The target was a PIN domain-containing protein from Ignicoccus.

Target sequence: MVAKGEAKVYLDGNVLLAASTLEDKLHDETVEFLDLVKKADWELVIGTPILLELEQLLYLGDMGWFRLRHALSALPKYEIKIIEDDHKKVLELANEYLNERVLSEKYFTNLLVIASATLGDVDYLVSWDSRRMANKSVVTAVNRVNLNKKLREIEIVTPKRLSQIIKEEVL

Starting nanobody, numbered sequentially along the chain: EVQLVESGGGLVQAGGSLGLSCSASGLSFGIFSMGWYRQAPGKQREFVARIALYGITYYADTVKGRFTISRDNAKNTVYLQMNSLKPEDTAVYYCSSLLLNGKEYWGQGTLVTVSS

Folding the sequences together gives this model.
């Protein structure tokens, strides 16, 4: 449960990319979501795993470079702050999630994102990925590990779901 | 105003080595990546090497194994160590920097000439 005006929201890479890519089918809904977060005076953040994901665009030629520059320009546009991650602790927690079988090894990048958000003490991790991120089973498994390690619980939701929460409970 | 200043260019014989450096100043945002491009006479500017925020490196196939890029974050400086130089490496070498606001900046270039 998060009080109005105190929430910290961590954006998964797909949210940032959708907001910065006009041709993305989720673009308009993602921009509307980010505007709602700003209206609520909530804080937007990303961490190291998101920056590493953006780096991968460098391999995709001119279109990748174009998308990278637009994604980075969205950071000041939406006042998105970058968390100073302890890279070793993020990796250690992601491995704990893997050892507890929160997700399979081929989704280790998702576990890094979840670990970064958890260690950043965010209230919501927001992702369009409803199968591997914004999923009740995943959230339950994550929070079991978090509680065992005396870390804060985290909610992982879609932009659509968090937009509903903001409209109904905050604004 | 962001400024990138290259140094280290010059004349070297084939098979030789040369080190380039590039320092960034006037930064209002952090650096996402720094890199090197080159342009030979009559050719298009081409990618040479890039080093990303956390030290991951990328190289053009034509220089892989011969060139090494590195970065000193405290000095906002990128280095390019060029070994086993060939005449076809002759070019003006440009430093580039991509900042965390998505804007890209370029240096003036430094000439590298590799003689037979």
């Amino acid at each position: 449960m998060v009080a109005k005006g105190e929430a910290k929201v961590y954006l998964d890479g797909n949210v940032l990319l959708a907001a910065s890519t006009l041709e993305d089918k989720l673009h308009d809904e993602t921009v509307e979501f980010l505007d709602l977060v700003k209206k609520a005076d909530w804080e937007l953040v990303i961490g190291t795993p998101i920056l590493l994901e953006l780096e991968q665009l460098l391999y995709l030629g001119d279109m990748g470079w174009f998308r990278l520059r637009h994604a980075l320009s969205a950071l000041p546009k939406y006042e998105i702050k970058i968390i100073e991650d302890d890279h070793k602790k993020v990796l250690e927690l992601a491995n704990e999630y893997l050892n507890e079988r929160v997700l399979s090894e081929k989704y280790f990048t998702n576990l890094l994102v979840i670990a970064s958000a958890t260690l950043g003490d965010v209230d919501y991790l927001v992702s369009w990925d409803s199968r591997r991120m914004a999923n009740k089973s995943v959230v339950t498994a994550v929070n079991r590990v978090n509680l065992n390690k005396k870390l804060r619980e985290i909610e992982i939701v879609t932009p659509k779901r968090l937009s509903q929460i903001i409209k109904e409970e905050v604004l | 105003e962001v400024q990138l200043v290259e140094s280290g260019g010059g004349l070297v014989q084939a098979g030789g080595s040369l080190g380039l450096s590039c320092s960034a100043s006037g930064l209002s945002f952090g650096i996402f990546s720094m890199g090197w491009y080159r342009q030979a006479p009559g050719k298009q500017r081409e990618f040479v090497a890039r080093i990303a925020l956390y030290g991951i490196t990328y190289y053009a196939d034509t220089v892989k194994g011969r060139f090494t890029i590195s970065r000193d974050n405290a000095k906002n400086t990128v280095y390019l160590q060029m070994n086993s130089l060939k005449p076809e490496d002759t070019a003006v070498y440009y430093c580039s920097s991509l900042l965390l606001n998505g804007k890209e900046y370029w240096g003036q270039g430094t000439l590298v000439t590799v003689s037979s």

Nothing here was measured; both the structures and the effects on binding were computed predictions.

F32L in the binder's CDR1, when compared with the starting design, produced far looser predicted binding. The phenylalanine had rested against L54, E55, L68 and L72 of the target, and with leucine the binder could no longer be placed reliably. This largely nonpolar helical patch probably needed the broad ring as well as hydrophobicity. The starting sequence remained the working design.

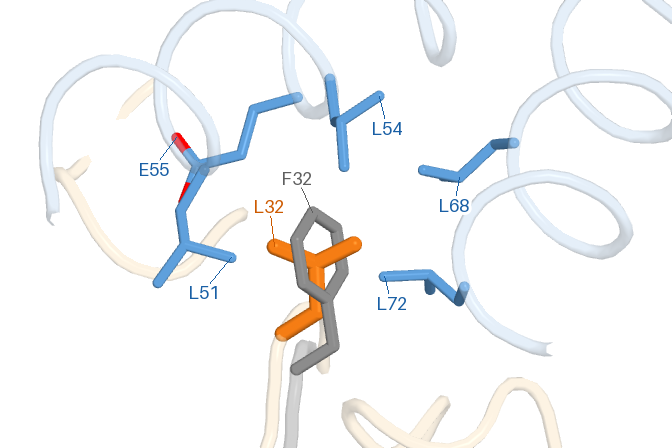
F32L beside target residues L51, L54, E55, L68 and L72, with the old side chain gray, the new one orange and the target's residues blue. Dashes in these pictures mark polar contacts in a single prediction; the discussion ignores those that don't recur across predictions.

Relative to the working design, T57A in CDR2 did not appreciably alter the predicted association. The threonine had only grazed target Y59, so little was lost when alanine made no consistent contact. Binder F29 came to touch target P76 without evident benefit, and T57 was retained.

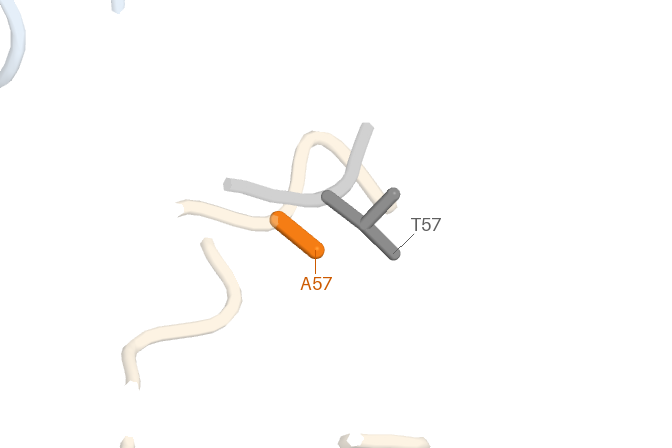
T57A, with no target residue near enough to be drawn.

Predicted binding after F32V was greatly reduced. The ring's contacts with target L54, E55, L68 and L72 again gave way to an uncertain binding mode. Valine and leucine had fared alike, suggesting that smaller aliphatic side chains could not fill this site. F32 was kept.

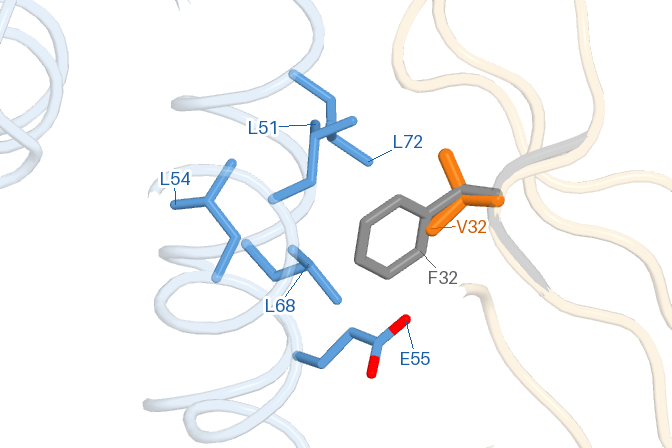
F32V, superimposed on the earlier design's pose, with target L51, L54, E55, L68 and L72.

With I56T in CDR2, the modelled association seemed to improve. Whereas isoleucine had scarcely reached target E55, threonine formed a hydrogen bond to it, and binder F29 also met target P76. A hydroxyl plausibly suited the carboxylate better than a hydrocarbon did. The substitution entered the working design.

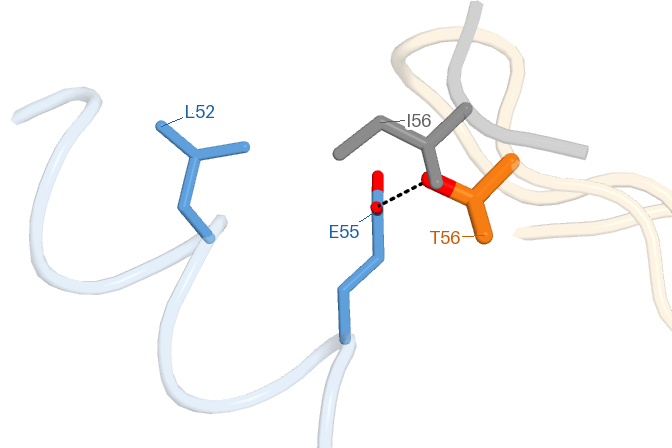
I56T beside target L52 and E55.

Owing to F29I in CDR1, the complex was predicted to weaken sharply. F29 had lain against target P76, and the variant had no dependable placement on the target. That peripheral contact, absent from the starting design, hardly explained so large an effect; the ring may also have supported the shape of CDR1. The substitution was discarded.

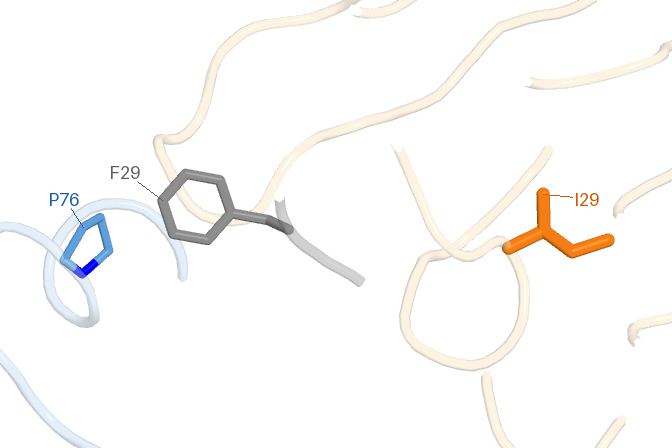
F29I, superimposed on the earlier design's pose, with target P76.

With L53N in place in CDR2, the binder roughly matched the working design in predicted binding. The backbone hydrogen bond from this position to target E55 gave way to a marginal contact. Neither that bond nor the leucine side chain appeared essential, but without a gain L53 stayed.

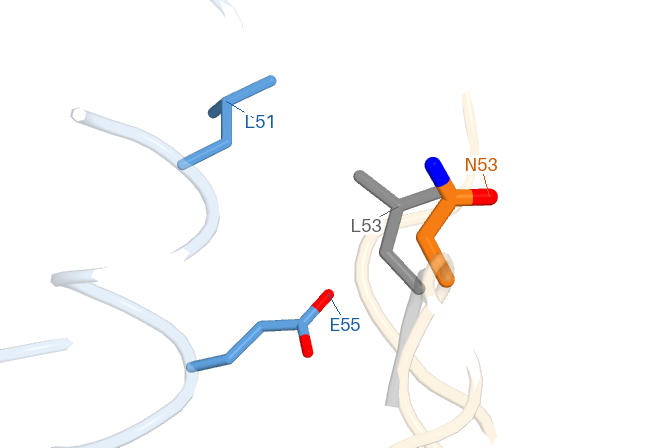
L53N beside target L51 and E55.

Y54Q in CDR2, when compared with the working design, produced about equivalent predicted binding. The tyrosine had covered target T48, L51, L52 and E55. Glutamine lost L51 but preserved the rest, including the backbone hydrogen bond to E55, so its flexible chain apparently stood in adequately for the phenol. It was not carried forward.

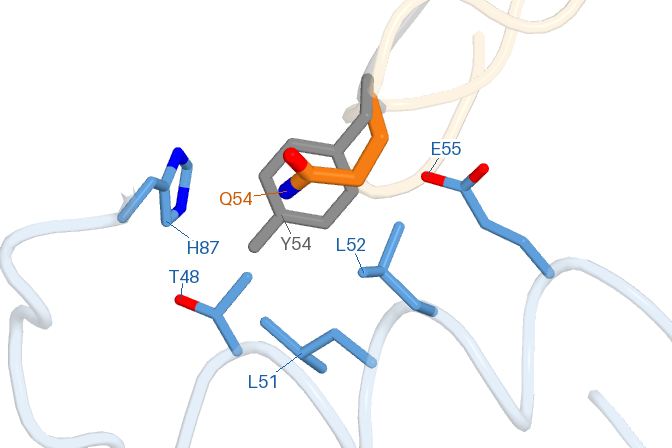
Y54Q among target T48, L51, L52, E55 and H87.

Relative to the working design, L100I in CDR3 left the computed association essentially unaltered. Isoleucine kept the contact with target I82 and added target L51, which binder F32 now also reached, while binder F29 left target P76. This nonpolar site seemed to accept either isomer, and L100 was retained.

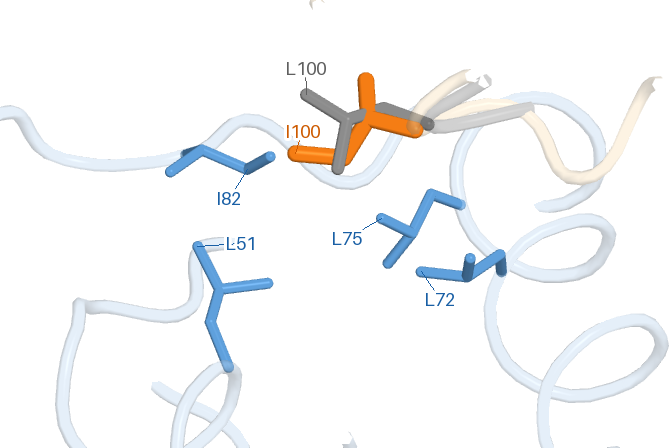
L100I among target L51, L72, L75 and I82.

Binding after E104K in CDR3 was predicted to fall steeply. Like the glutamate, lysine lay against target W65, but it also met target R69. Elsewhere, binder T56 settled against target E55 and L58, and binder Y58 lost target Y59. Replacing a negative charge with a positive one beside an arginine was the likely cost, since a new contact can be repulsive. E104 stayed.

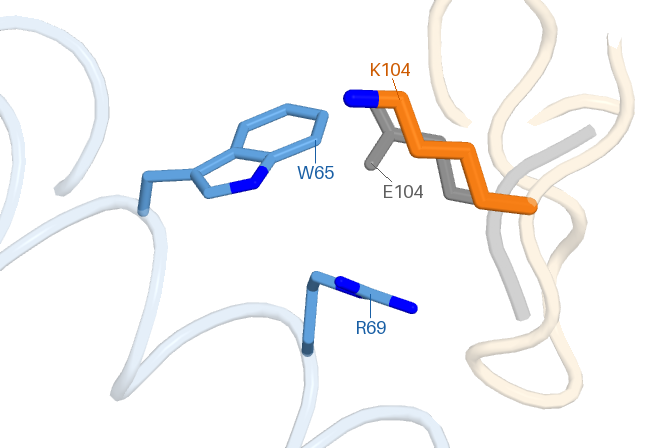
E104K beside target W65 and R69.

With Y58I in CDR2, the predicted association appeared to improve. Isoleucine touched the same target residues as tyrosine, L58 and Y59. The gains lay elsewhere: binder T56 added close contact and a backbone hydrogen bond with target E55, and binder N101 formed a backbone hydrogen bond with target S73. The smaller side chain may have let CDR2 sit closer to the helix while still covering its nonpolar surface. Y58I joined I56T in the working design.

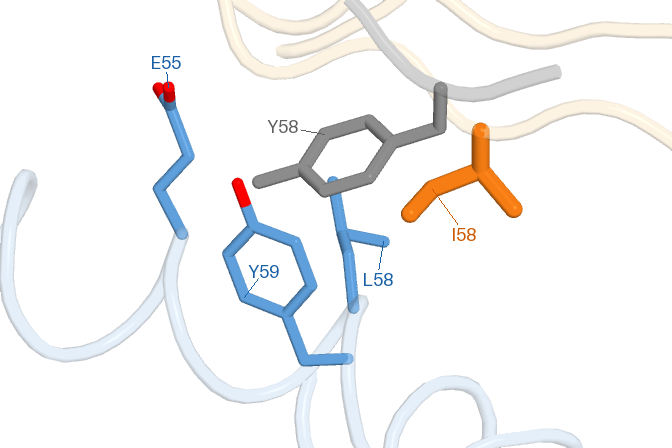
Y58I beside target E55, L58 and Y59.

Owing to Y54F, the modelled complex strengthened. Phenylalanine preserved the contacts with target T48, L51, L52 and E55, along with the backbone hydrogen bond to E55. Binder L100 gained target L51, although the F29 contact with target P76 and the N101 bond to target S73 disappeared. Tyrosine and glutamine both have polar tips, and a wholly nonpolar ring was perhaps easier to bury beside the target's leucines. The substitution was adopted.

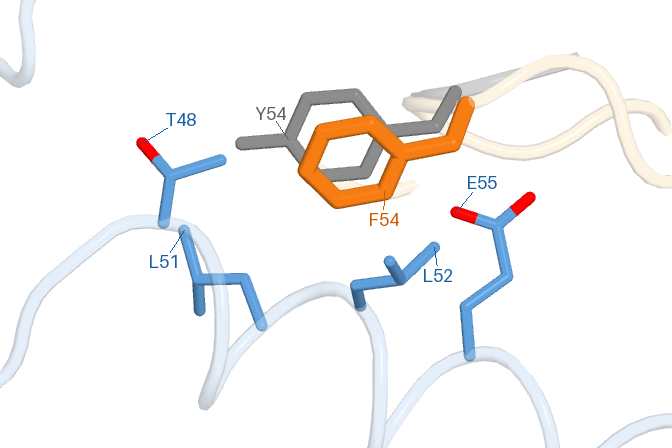
Y54F among target T48, L51, L52 and E55.

With L98V in place in CDR3, the binder was predicted to perform about as well as the working design. Leucine had spanned target W65, L68, R69 and L72, whereas the shorter valine reached only W65 and R69. Binder F32 also lost target L54, but binder E104 met target R69, an approach of opposite charges that may have offset these losses. L98 was kept.

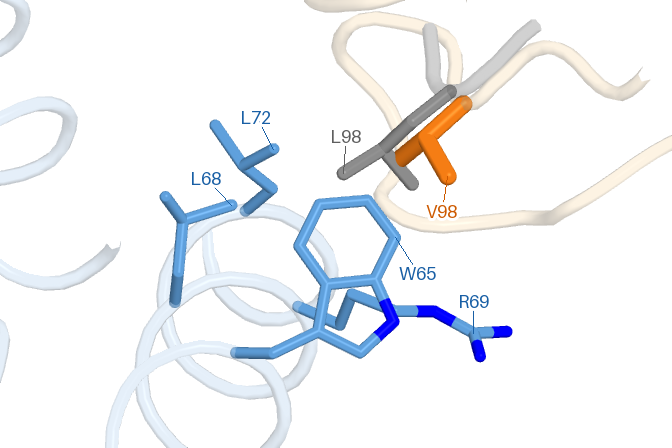
L98V among target W65, L68, R69 and L72.

F54I, when compared with the working design, produced much looser predicted binding. Isoleucine held on to target L51, L52 and E55, including the backbone hydrogen bond, but lost T48. Binder G55 and T56 lost their backbone hydrogen bonds to target E55, and T56 left target L58, though binder F29 regained target P76. Because glutamine had been tolerated here, losing the ring seemed an incomplete explanation; branching next to the backbone may have distorted the CDR2 turn. F54 remained.

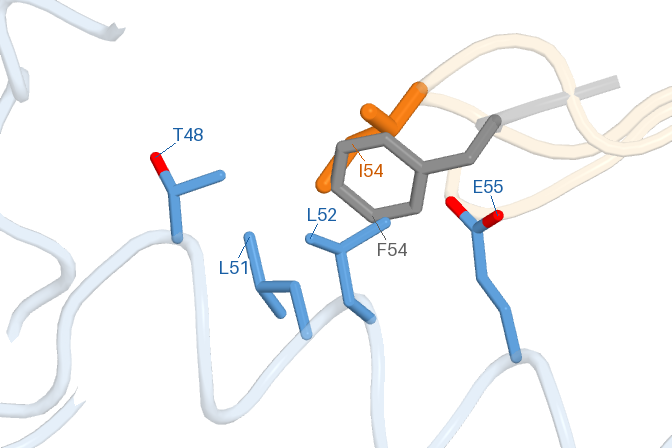
F54I among target T48, L51, L52 and E55.

Relative to the working design, T56K weakened the predicted association. Lysine still touched target E55 and Y59, but gave up threonine's hydrogen bonds to E55 and its contact with target L58. Binder G55 also lost its backbone bond to E55 and binder L100 left target L51, while F29 returned to target P76. A short, well-placed hydroxyl apparently served the glutamate better than an opposite charge on a long, flexible chain. T56 was retained.

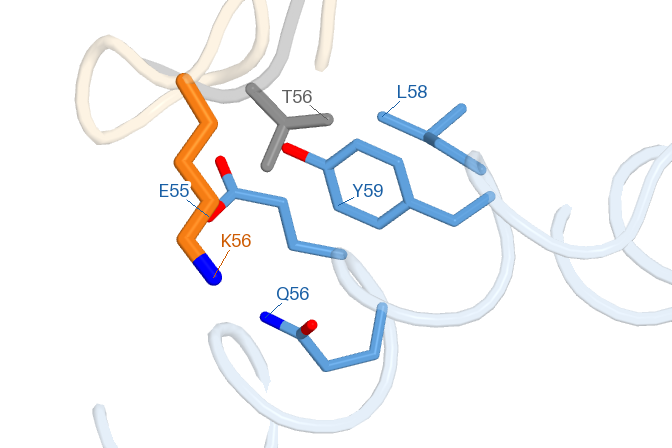
T56K among target E55, Q56, L58 and Y59.

Computed binding after A52P in CDR2 was greatly reduced. Proline touched target E55 as alanine had, but binder T56 lost both its hydrogen bonding and its close contact with that residue. New backbone hydrogen bonds from T56 to target Y59 and from binder G102 to target R69 did not compensate, nor did the return of F29 to target P76. Proline's constrained backbone probably reshaped the loop around E55, and the substitution was discarded.

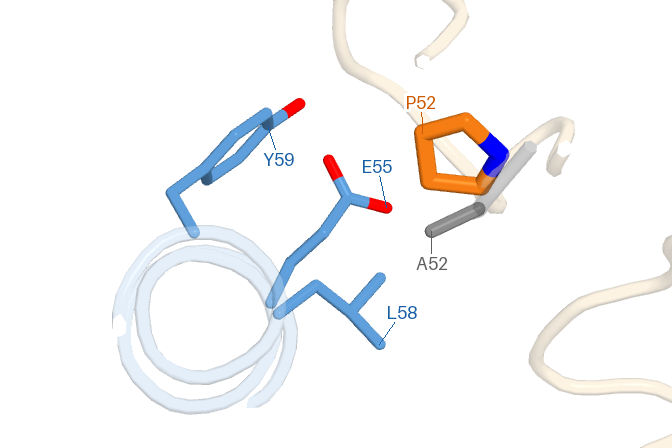
A52P beside target E55, L58 and Y59.

The best design overall was therefore Y54F+I56T+Y58I, which had a confidently modelled interface and was predicted to bind far better than the starting nanobody.

Final sequence: EVQLVESGGGLVQAGGSLGLSCSASGLSFGIFSMGWYRQAPGKQREFVARIALFGTTIYADTVKGRFTISRDNAKNTVYLQMNSLKPEDTAVYYCSSLLLNGKEYWGQGTLVTVSS

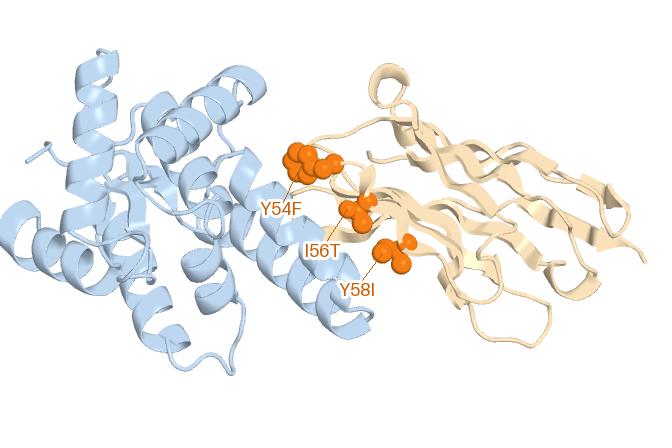
The whole final complex, with the target pale blue, the binder pale orange and the side chains of Y54F+I56T+Y58I as orange spheres.

Taken together, the predictions favored a binder that surrounded target E55 with hydrogen bonds and covered the neighboring helical surface with nonpolar side chains. All the adopted substitutions lay in CDR2, where binder residues 53 to 56 made backbone hydrogen bonds with E55. The preferred side chains were a small alanine at 52, a nonpolar ring at 54 against target T48, L51 and L52, a short hydroxyl-bearing residue at 56, and a compact hydrophobe at 58 against target L58 and Y59. In CDR1, the predictions favored phenylalanine at both 29 and 32. In CDR3, they were compatible with either aliphatic residue tried at 98 and at 100, and favored an acidic residue at 104, which formed a salt bridge with target R69 in the final model.

Binder positions 53 and 57 tolerated the substitutions tried there. The changes to avoid, on these predictions, were smaller aliphatic residues in place of the CDR1 rings, a positive charge beside target R69, and substitutions that disturbed the hydrogen bonding of binder G55 or T56 to target E55, as proline at 52, isoleucine at 54 and lysine at 56 each did.